Scientist: The target is a four helix bundle protein from Bacteroidota: MHNFEKLLFWQKSIELAKEVYLICLDLPKDEKYGLISQIKRSAVSIPSNISEGAGRNNDREFYHFLGIANASSFELQTQLILTRELNLLHAERVNDLISKLNEIQRMIYTFKSNLKVKHKAGKSEI

The starting minibinder is: QLSDEELLAELERESEGNPEWTDLDSELLIKVASGEASEALKRFMVQRFAQIARHQAEETGVYEAIAADEDWDGESAEELRARAQ

Predicted starting complex, target first:
Amino acid sequence: MHNFEKLLFWQKSIELAKEVYLICLDLPKDEKYGLISQIKRSAVSIPSNISEGAGRNNDREFYHFLGIANASSFELQTQLILTRELNLLHAERVNDLISKLNEIQRMIYTFKSNLKVKHKAGKSEI
Amino acid sequence: QLSDEELLAELERESEGNPEWTDLDSELLIKVASGEASEALKRFMVQRFAQIARHQAEETGVYEAIAADEDWDGESAEELRARAQ
């Protein structure tokens, strides 16, 4: 069994999903925009696709599932920006979440790049 | 406030054939994240995540993308889908 639980960006995506769920408690309950369900769905999709991809034991499958996780992260970012622009959530809290989300996005990108092996004379890529 | 056994039973009923995130799934996430969930609930969350990811794989066509990859010499999209079940 792959140890996806040891992947730092997976761990951060779980913590992010918890923080997103908690902040959604402060959104209006009427769900007039459908935003709460969309935000929760996007937030959970990130760790779900990381763990599914890792569990398939194949770098090409993992690479493609990480593509889904990454797309979900940008969808979540857009939804969080909307909560800020509609004044539904305090901007400082939203910006903090977006900052954590951007860190996860960069980690996914770097990990995906490492799944595409490149030969380089005597030097690792950053 | 449902006991862990009651919550698990409701989760199993509502998640059957339903890949959509529900309010019960949100309760599960909070319980797990706060350290209050039983081992059975934690295992259910892992299975639930897999169900969601596999549904999204169907919606996005990821099995077809893998099968169409020039560097892929493995299963067809149909076989990849079958193995995921």

Colleague: All structures and effects on binding here are computational predictions, not measurements.

Scientist: The first trial is I66R, in the binder's fourth helix. Does it outperform the starting design?

Colleague: No, it is predicted to bind far worse. I66 rests against target E61 and H64, and with arginine there is no reliable pose. A long, charged side chain may suit that spot poorly, especially near target R60.

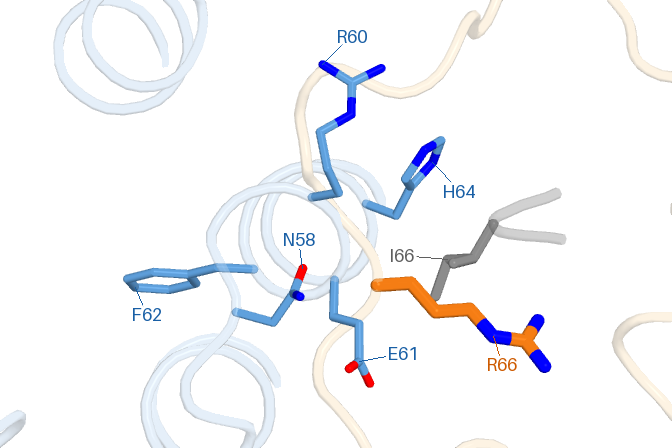
I66R, overlaid on the earlier pose near target R60, E61 and H64, with the old side chain gray, the new one orange and target residues blue. These views use one predicted model apiece and draw its polar contacts as dashes; the text counts only contacts that most of the models share.

Scientist: Would A57L in helix 3, together with D69H in a loop, be worth keeping?

Colleague: No, predicted binding declines sharply, and the binder's placement becomes uncertain. A57 touches target F65, while D69 forms a salt bridge with target R60 and a hydrogen bond to H64. Leucine may crowd the first site, and histidine removes the negative charge at the second. Either could be responsible.

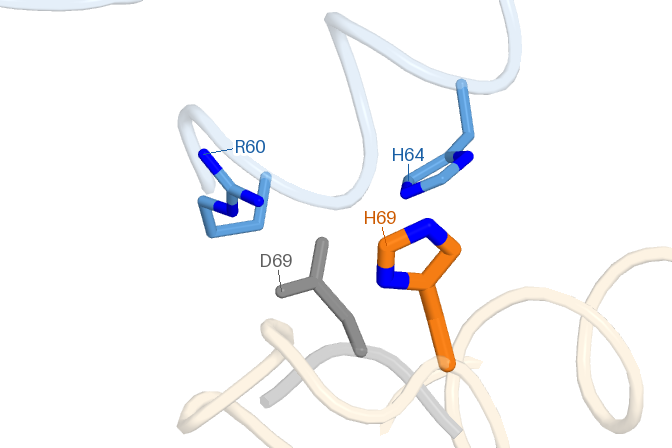
D69H, overlaid on the earlier pose beside target R60 and H64.

Scientist: Is Q56I in helix 3, with A84K in helix 5, favourable or unfavourable?

Colleague: Strongly unfavourable in the prediction, with no dependable pose. Q56 hydrogen-bonds to target S45 and N49, which an isoleucine side chain cannot do. A84 only grazes target R56, but lysine could bring like charges together there.

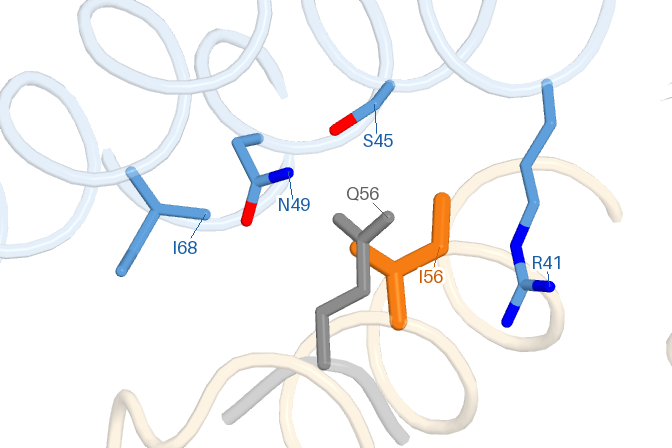
Q56I with target R41, S45, N49 and I68.

Scientist: If the running best acquires L29F in helix 2 and E59A in helix 3, which way does binding move?

Colleague: Most likely steeply downward, and the modelled complex is uncertain. L29 lies against target A17, where a phenyl ring may be too bulky. Alanine also gives up the salt bridge from E59 to target R41.

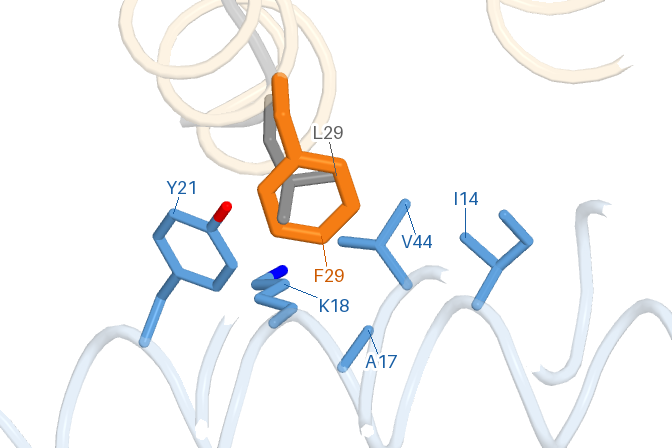
L29F among target I14, A17, K18, Y21 and V44.

Scientist: How does A53T, in helix 3, stack up against the running best?

Colleague: Behind it in predicted binding. A53 nestles against target S48, N49 and E52. The variant cannot be placed reliably, but I infer that branched threonine fits less well and supports the helix less than alanine does.

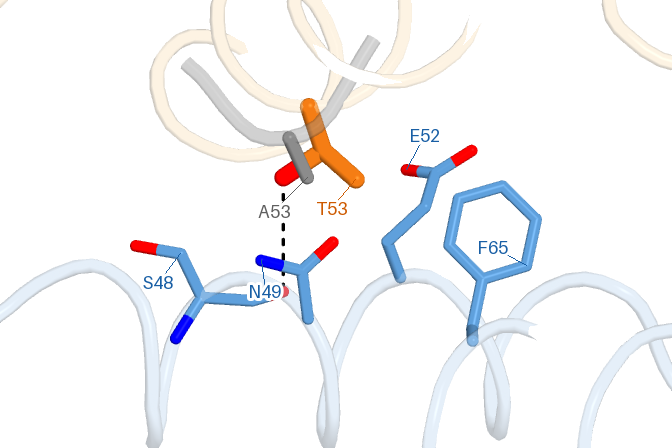
A53T with target S48, N49, E52 and F65.

Scientist: Sort Q56S with D69N: stronger binder, weaker binder or no change?

Colleague: A much weaker binder, as computed, with no settled pose. Serine may be too short for the hydrogen bonds Q56 makes to target S45 and N49. Asparagine keeps roughly the shape of D69 but lacks the charge that pairs with target R60. Staying polar at both positions appears insufficient.

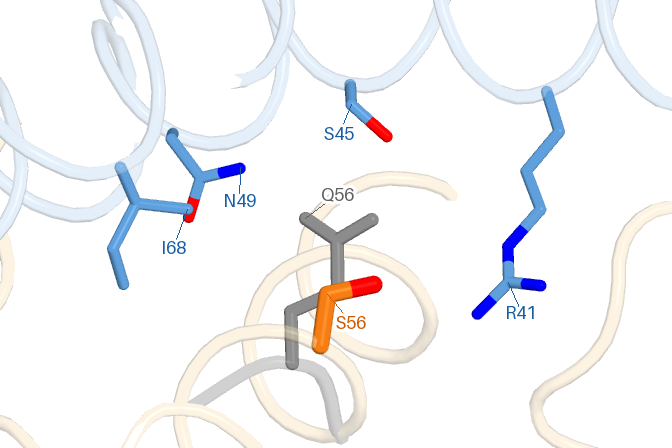
Q56S, overlaid on the earlier pose near target R41, S45, N49 and I68.

Scientist: Is it fair to say that A53G outperforms the running best?

Colleague: No, it is predicted to underperform, and its placement is unclear. Glycine removes the methyl group that meets target S48, N49 and E52, and may loosen the helix. Since threonine also loses, alanine seems to offer a useful combination of small size and helix stability.

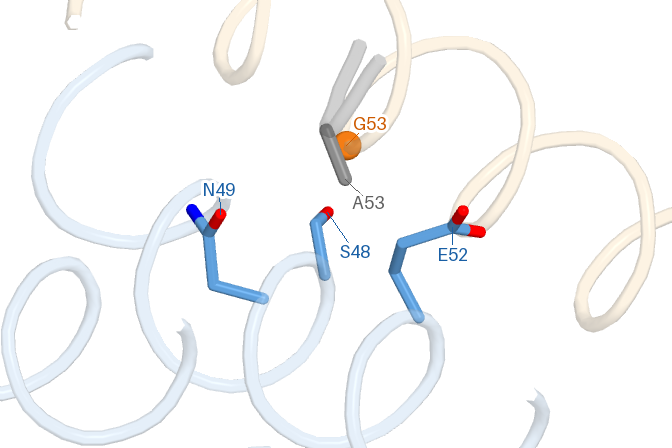
A53G with target S48, N49 and E52.

Scientist: Would A33Y in helix 2, with A57I, be worth adopting?

Colleague: No, expected binding falls a long way, so the start remains the running best. The two alanines sit against target K18 and F65, respectively. Larger side chains might hold the helices apart, though there is no trustworthy pose to show it.

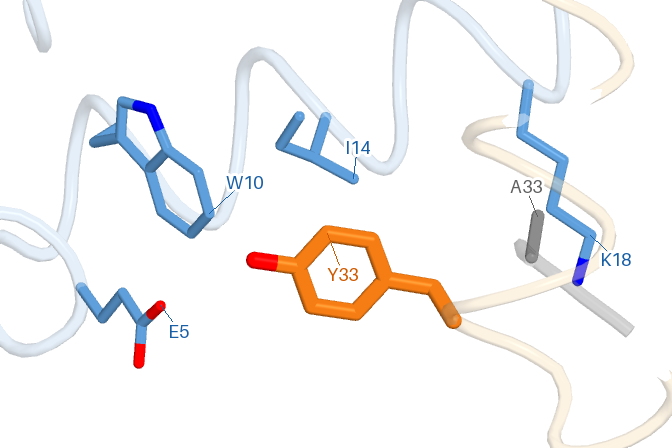
A33Y, overlaid on the earlier pose near target E5, W10, I14 and K18.

Scientist: Is I52Y, in helix 3, favourable or unfavourable?

Colleague: Strongly favourable in the prediction, and it becomes the running best. Isoleucine only brushes target V44 and S48, whereas tyrosine packs against V44 and S45. Its longer ring probably covers surface that isoleucine cannot reach. Elsewhere, binder S34 gains a hydrogen bond to target K18, and binder L80 meets target E61. The gain comes despite binder W21 leaving target K40 and binder R54 approaching the like charge of target R56.

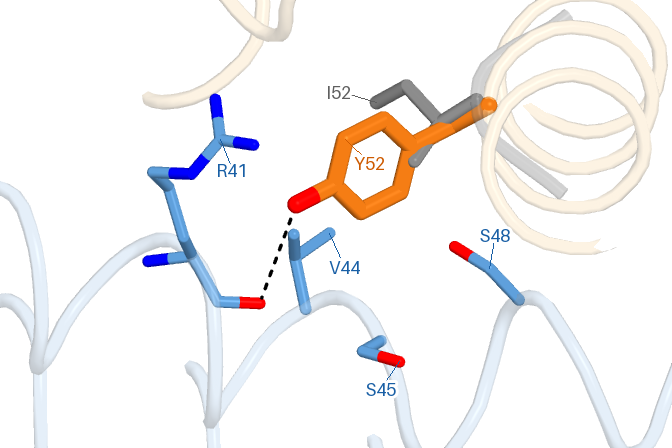
I52Y with target R41, V44, S45 and S48.

Scientist: Suppose that design acquires S34D in helix 2, S38N in a loop and M45L in helix 3. Where does binding go?

Colleague: Upward, by prediction, and all three are carried forward. Aspartate turns the hydrogen bond with target K18 into a salt bridge. Binder position 38 has no lasting contact either way, and L45 loses methionine's contact with target W10. The charge pair is a plausible cause, but it is not isolated.

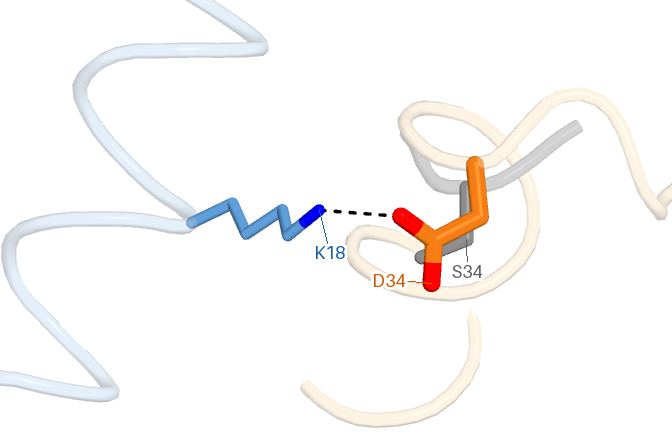
S34D beside target K18.

Scientist: How does the combination of A33Y, D34E and I66N compare with the running best?

Colleague: Far behind in predicted binding, with no clear docking position. A33 and D34 both engage target K18, so tyrosine may crowd it, while glutamate keeps the charge but changes its reach. Asparagine also replaces the nonpolar side chain lying against target E61 and H64.

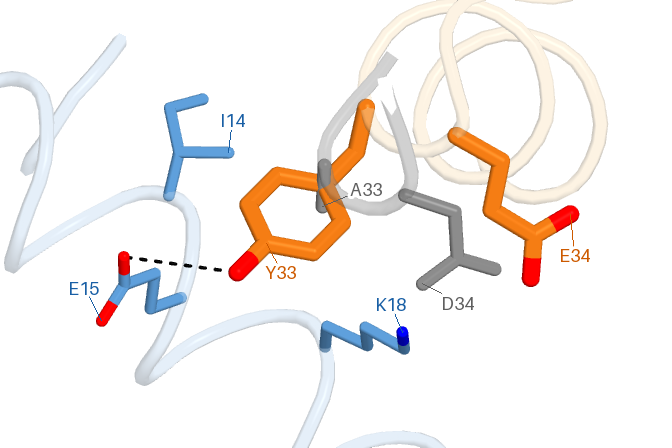
A33Y and D34E with target I14, E15 and K18.

Scientist: Take T60D in helix 3 with Y63I in helix 4. Stronger, weaker or unchanged?

Colleague: Much weaker, as modelled. T60 contacts target I68 and Y63 contacts target F65, and neither replacement keeps a steady contact. Those hydrophobic residues probably suit neither a charged aspartate nor a shorter substitute for the ring. Binder I66 and D69 gain backbone hydrogen bonds to target R60, but D69 loses its salt bridge there.

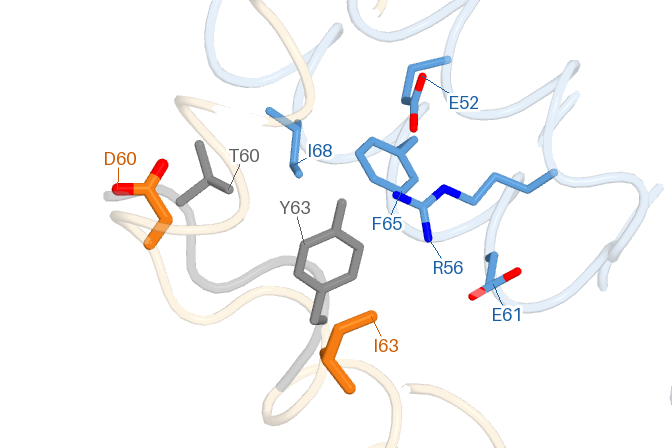
Y63I and T60D with target E52, R56, E61, F65 and I68.

Scientist: Does R83E, in helix 5, outperform the running best?

Colleague: No, it is predicted to underperform by a wide margin. R83 bridges to target E61, although it lies near the positive target R56. Glutamate instead puts a negative charge beside E61, and the bridge from binder D69 to target R60 also disappears. New contacts, including a hydrogen bond from binder Y63 to target R56, apparently cannot compensate.

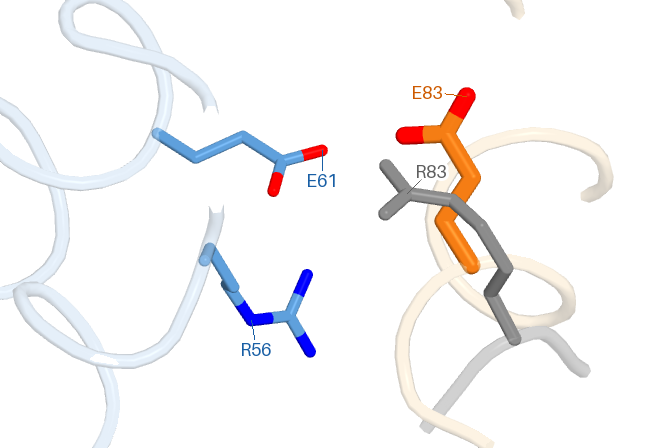
R83E with target R56 and E61.

Scientist: Would the loop mutation W21L be worth keeping?

Colleague: Not especially. Predicted binding barely changes, so the running best stays. Leucine contacts target V44 as tryptophan does, suggesting that the large ring is dispensable. Shifts elsewhere, such as binder V46 reaching target W10, bring no clear net benefit.

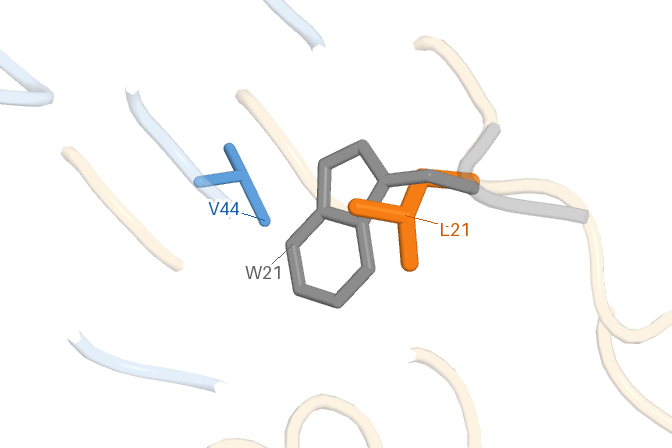
W21L beside target V44.

Scientist: Is F49W in helix 3, with D73H in a loop, favourable or unfavourable?

Colleague: Very unfavourable, as computed. Tryptophan retains phenylalanine's contacts with target W10, I14, P47 and S48, and adds a hydrogen bond to S48. Binder position 73 has no stable contact before or after. Binder A33 loses touch with target K18, but the contacts do not really explain so large a drop.

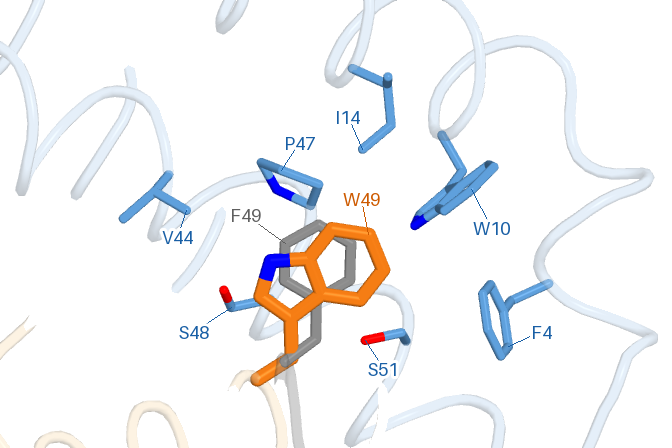
F49W among target W10, I14, P47 and S48.

Scientist: Which way would binding move with F49N and Y63Q?

Colleague: Sharply downward, by prediction, leaving the pose unresolved. Both mutations swap an aromatic ring for a polar amide. That probably sacrifices packing around target W10, I14 and P47 at one site and target F65 at the other.

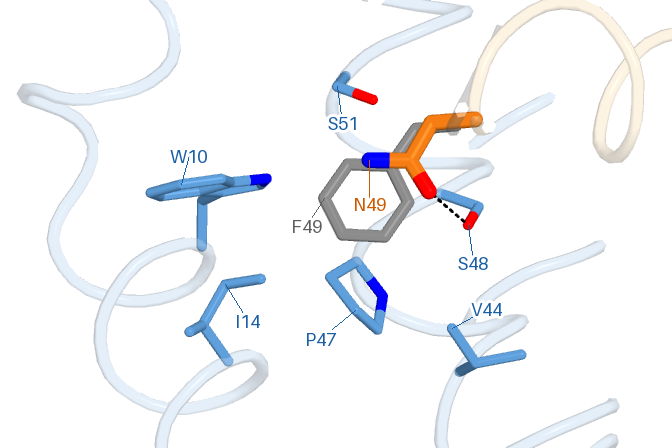
F49N among target W10, I14, V44, P47 and S48.

Scientist: How does W21L combined with V46F, in helix 3, stack up?

Colleague: Ahead in predicted binding, and both join the running best. V46 touches target F4, while phenylalanine also reaches target W10 and S51, with a backbone hydrogen bond to S51. Binder V32 gains packing on target W10 and I14 and a backbone hydrogen bond to Q11. Binder L21 only skims target V44, and binder Q56 loses its bond to target S45. Because W21L alone looks neutral, the larger ring at 46 probably supplies the gain.

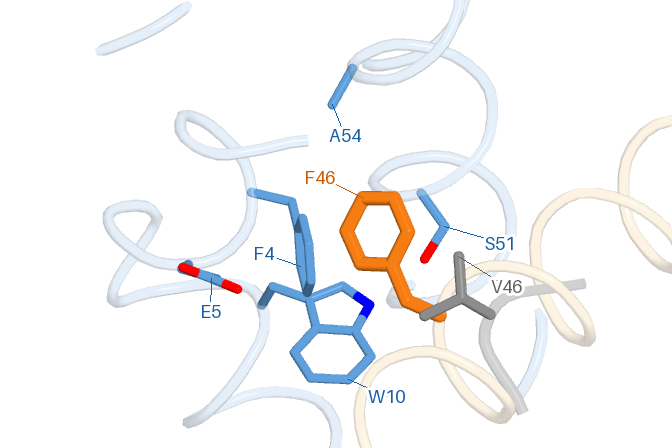
V46F with target F4, E5, W10, S51 and A54.

Scientist: Where does F46P belong: stronger, weaker or no change?

Colleague: Far weaker, as predicted. Proline hardly reaches target F4 and loses the contacts with target W10 and S51. It may also distort helix 3. Binder V32 loses its hold on target W10 and Q11, and a new salt bridge from binder D23 to target K32 does not appear to make up for it.

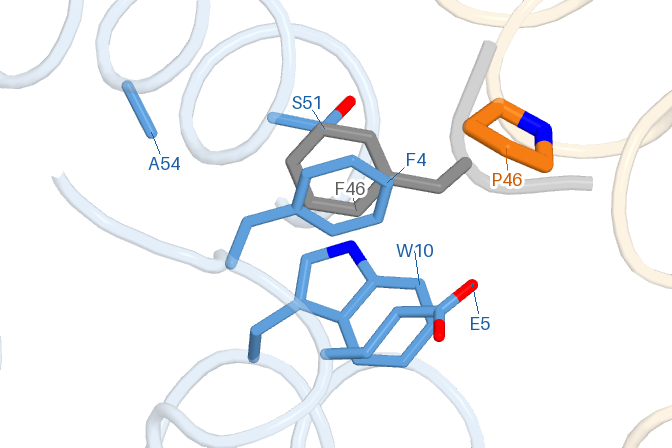
F46P with target F4, E5, W10, S51 and A54.

Scientist: Does L29R, with A50L in helix 3, outperform the running best?

Colleague: No, it is expected to bind far worse, and no convincing pose emerges. L29 lies against target A17 and K18, where arginine could be repelled by the lysine. A50 sits against target S51 and E52, where leucine may lack room.

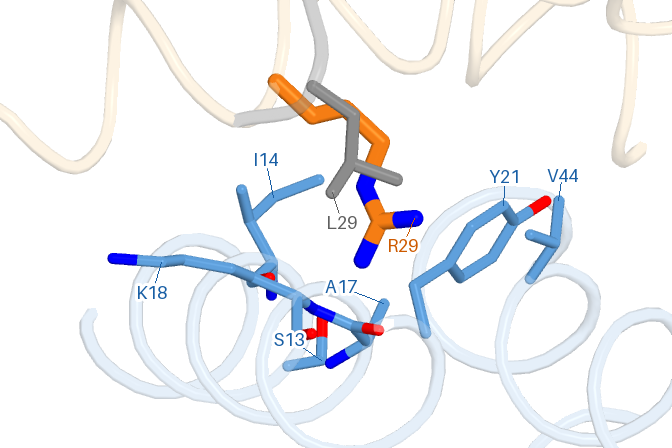
L29R, overlaid on the earlier pose near target I14, A17, K18 and Y21.

Scientist: Which design ranks best overall?

Colleague: The one carrying W21L, S34D, S38N, M45L, V46F and I52Y. It is predicted to bind far better than the start, with a confidently modelled interface. Its sequence is: QLSDEELLAELERESEGNPELTDLDSELLIKVADGEANEALKRFLFQRFAQYARHQAEETGVYEAIAADEDWDGESAEELRARAQ

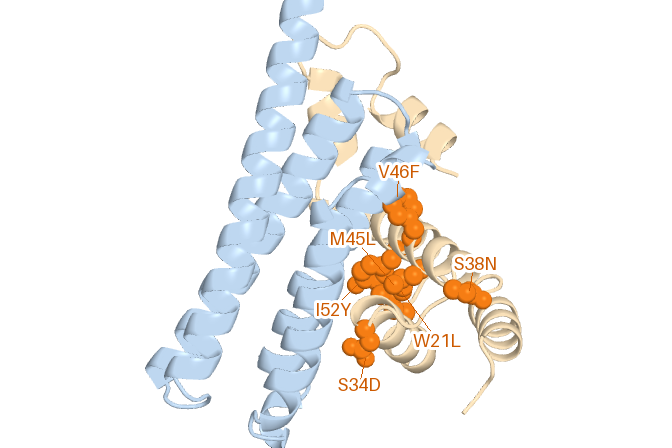
The final complex, with the target pale blue, the binder pale orange and side chains that differ from the start as orange spheres.

Scientist: What does this target want from a binder?

Colleague: The predictions favour aromatic rings along binder helix 3: F46 against target F4 and W10, F49 against target I14, V44 and P47, and Y52 against target V44. They favour alanine at binder 53, and possibly small residues at 33, 50 and 57, although those change only in combinations. Binder T60, V62, Y63 and I66 supply uncharged packing around target H64, F65 and I68.

Around that packing, they favour complementary charges: binder D34 with target K18, binder D69 with target R60, and binder R83 with target E61. Single mutations argue against proline at binder 46, glycine or threonine at 53, arginine at 66 and glutamate at 83. More tentatively, the combinations argue against removing the charge at 69, replacing the rings at 49 and 63, or adding bulk where an alanine already meets the target.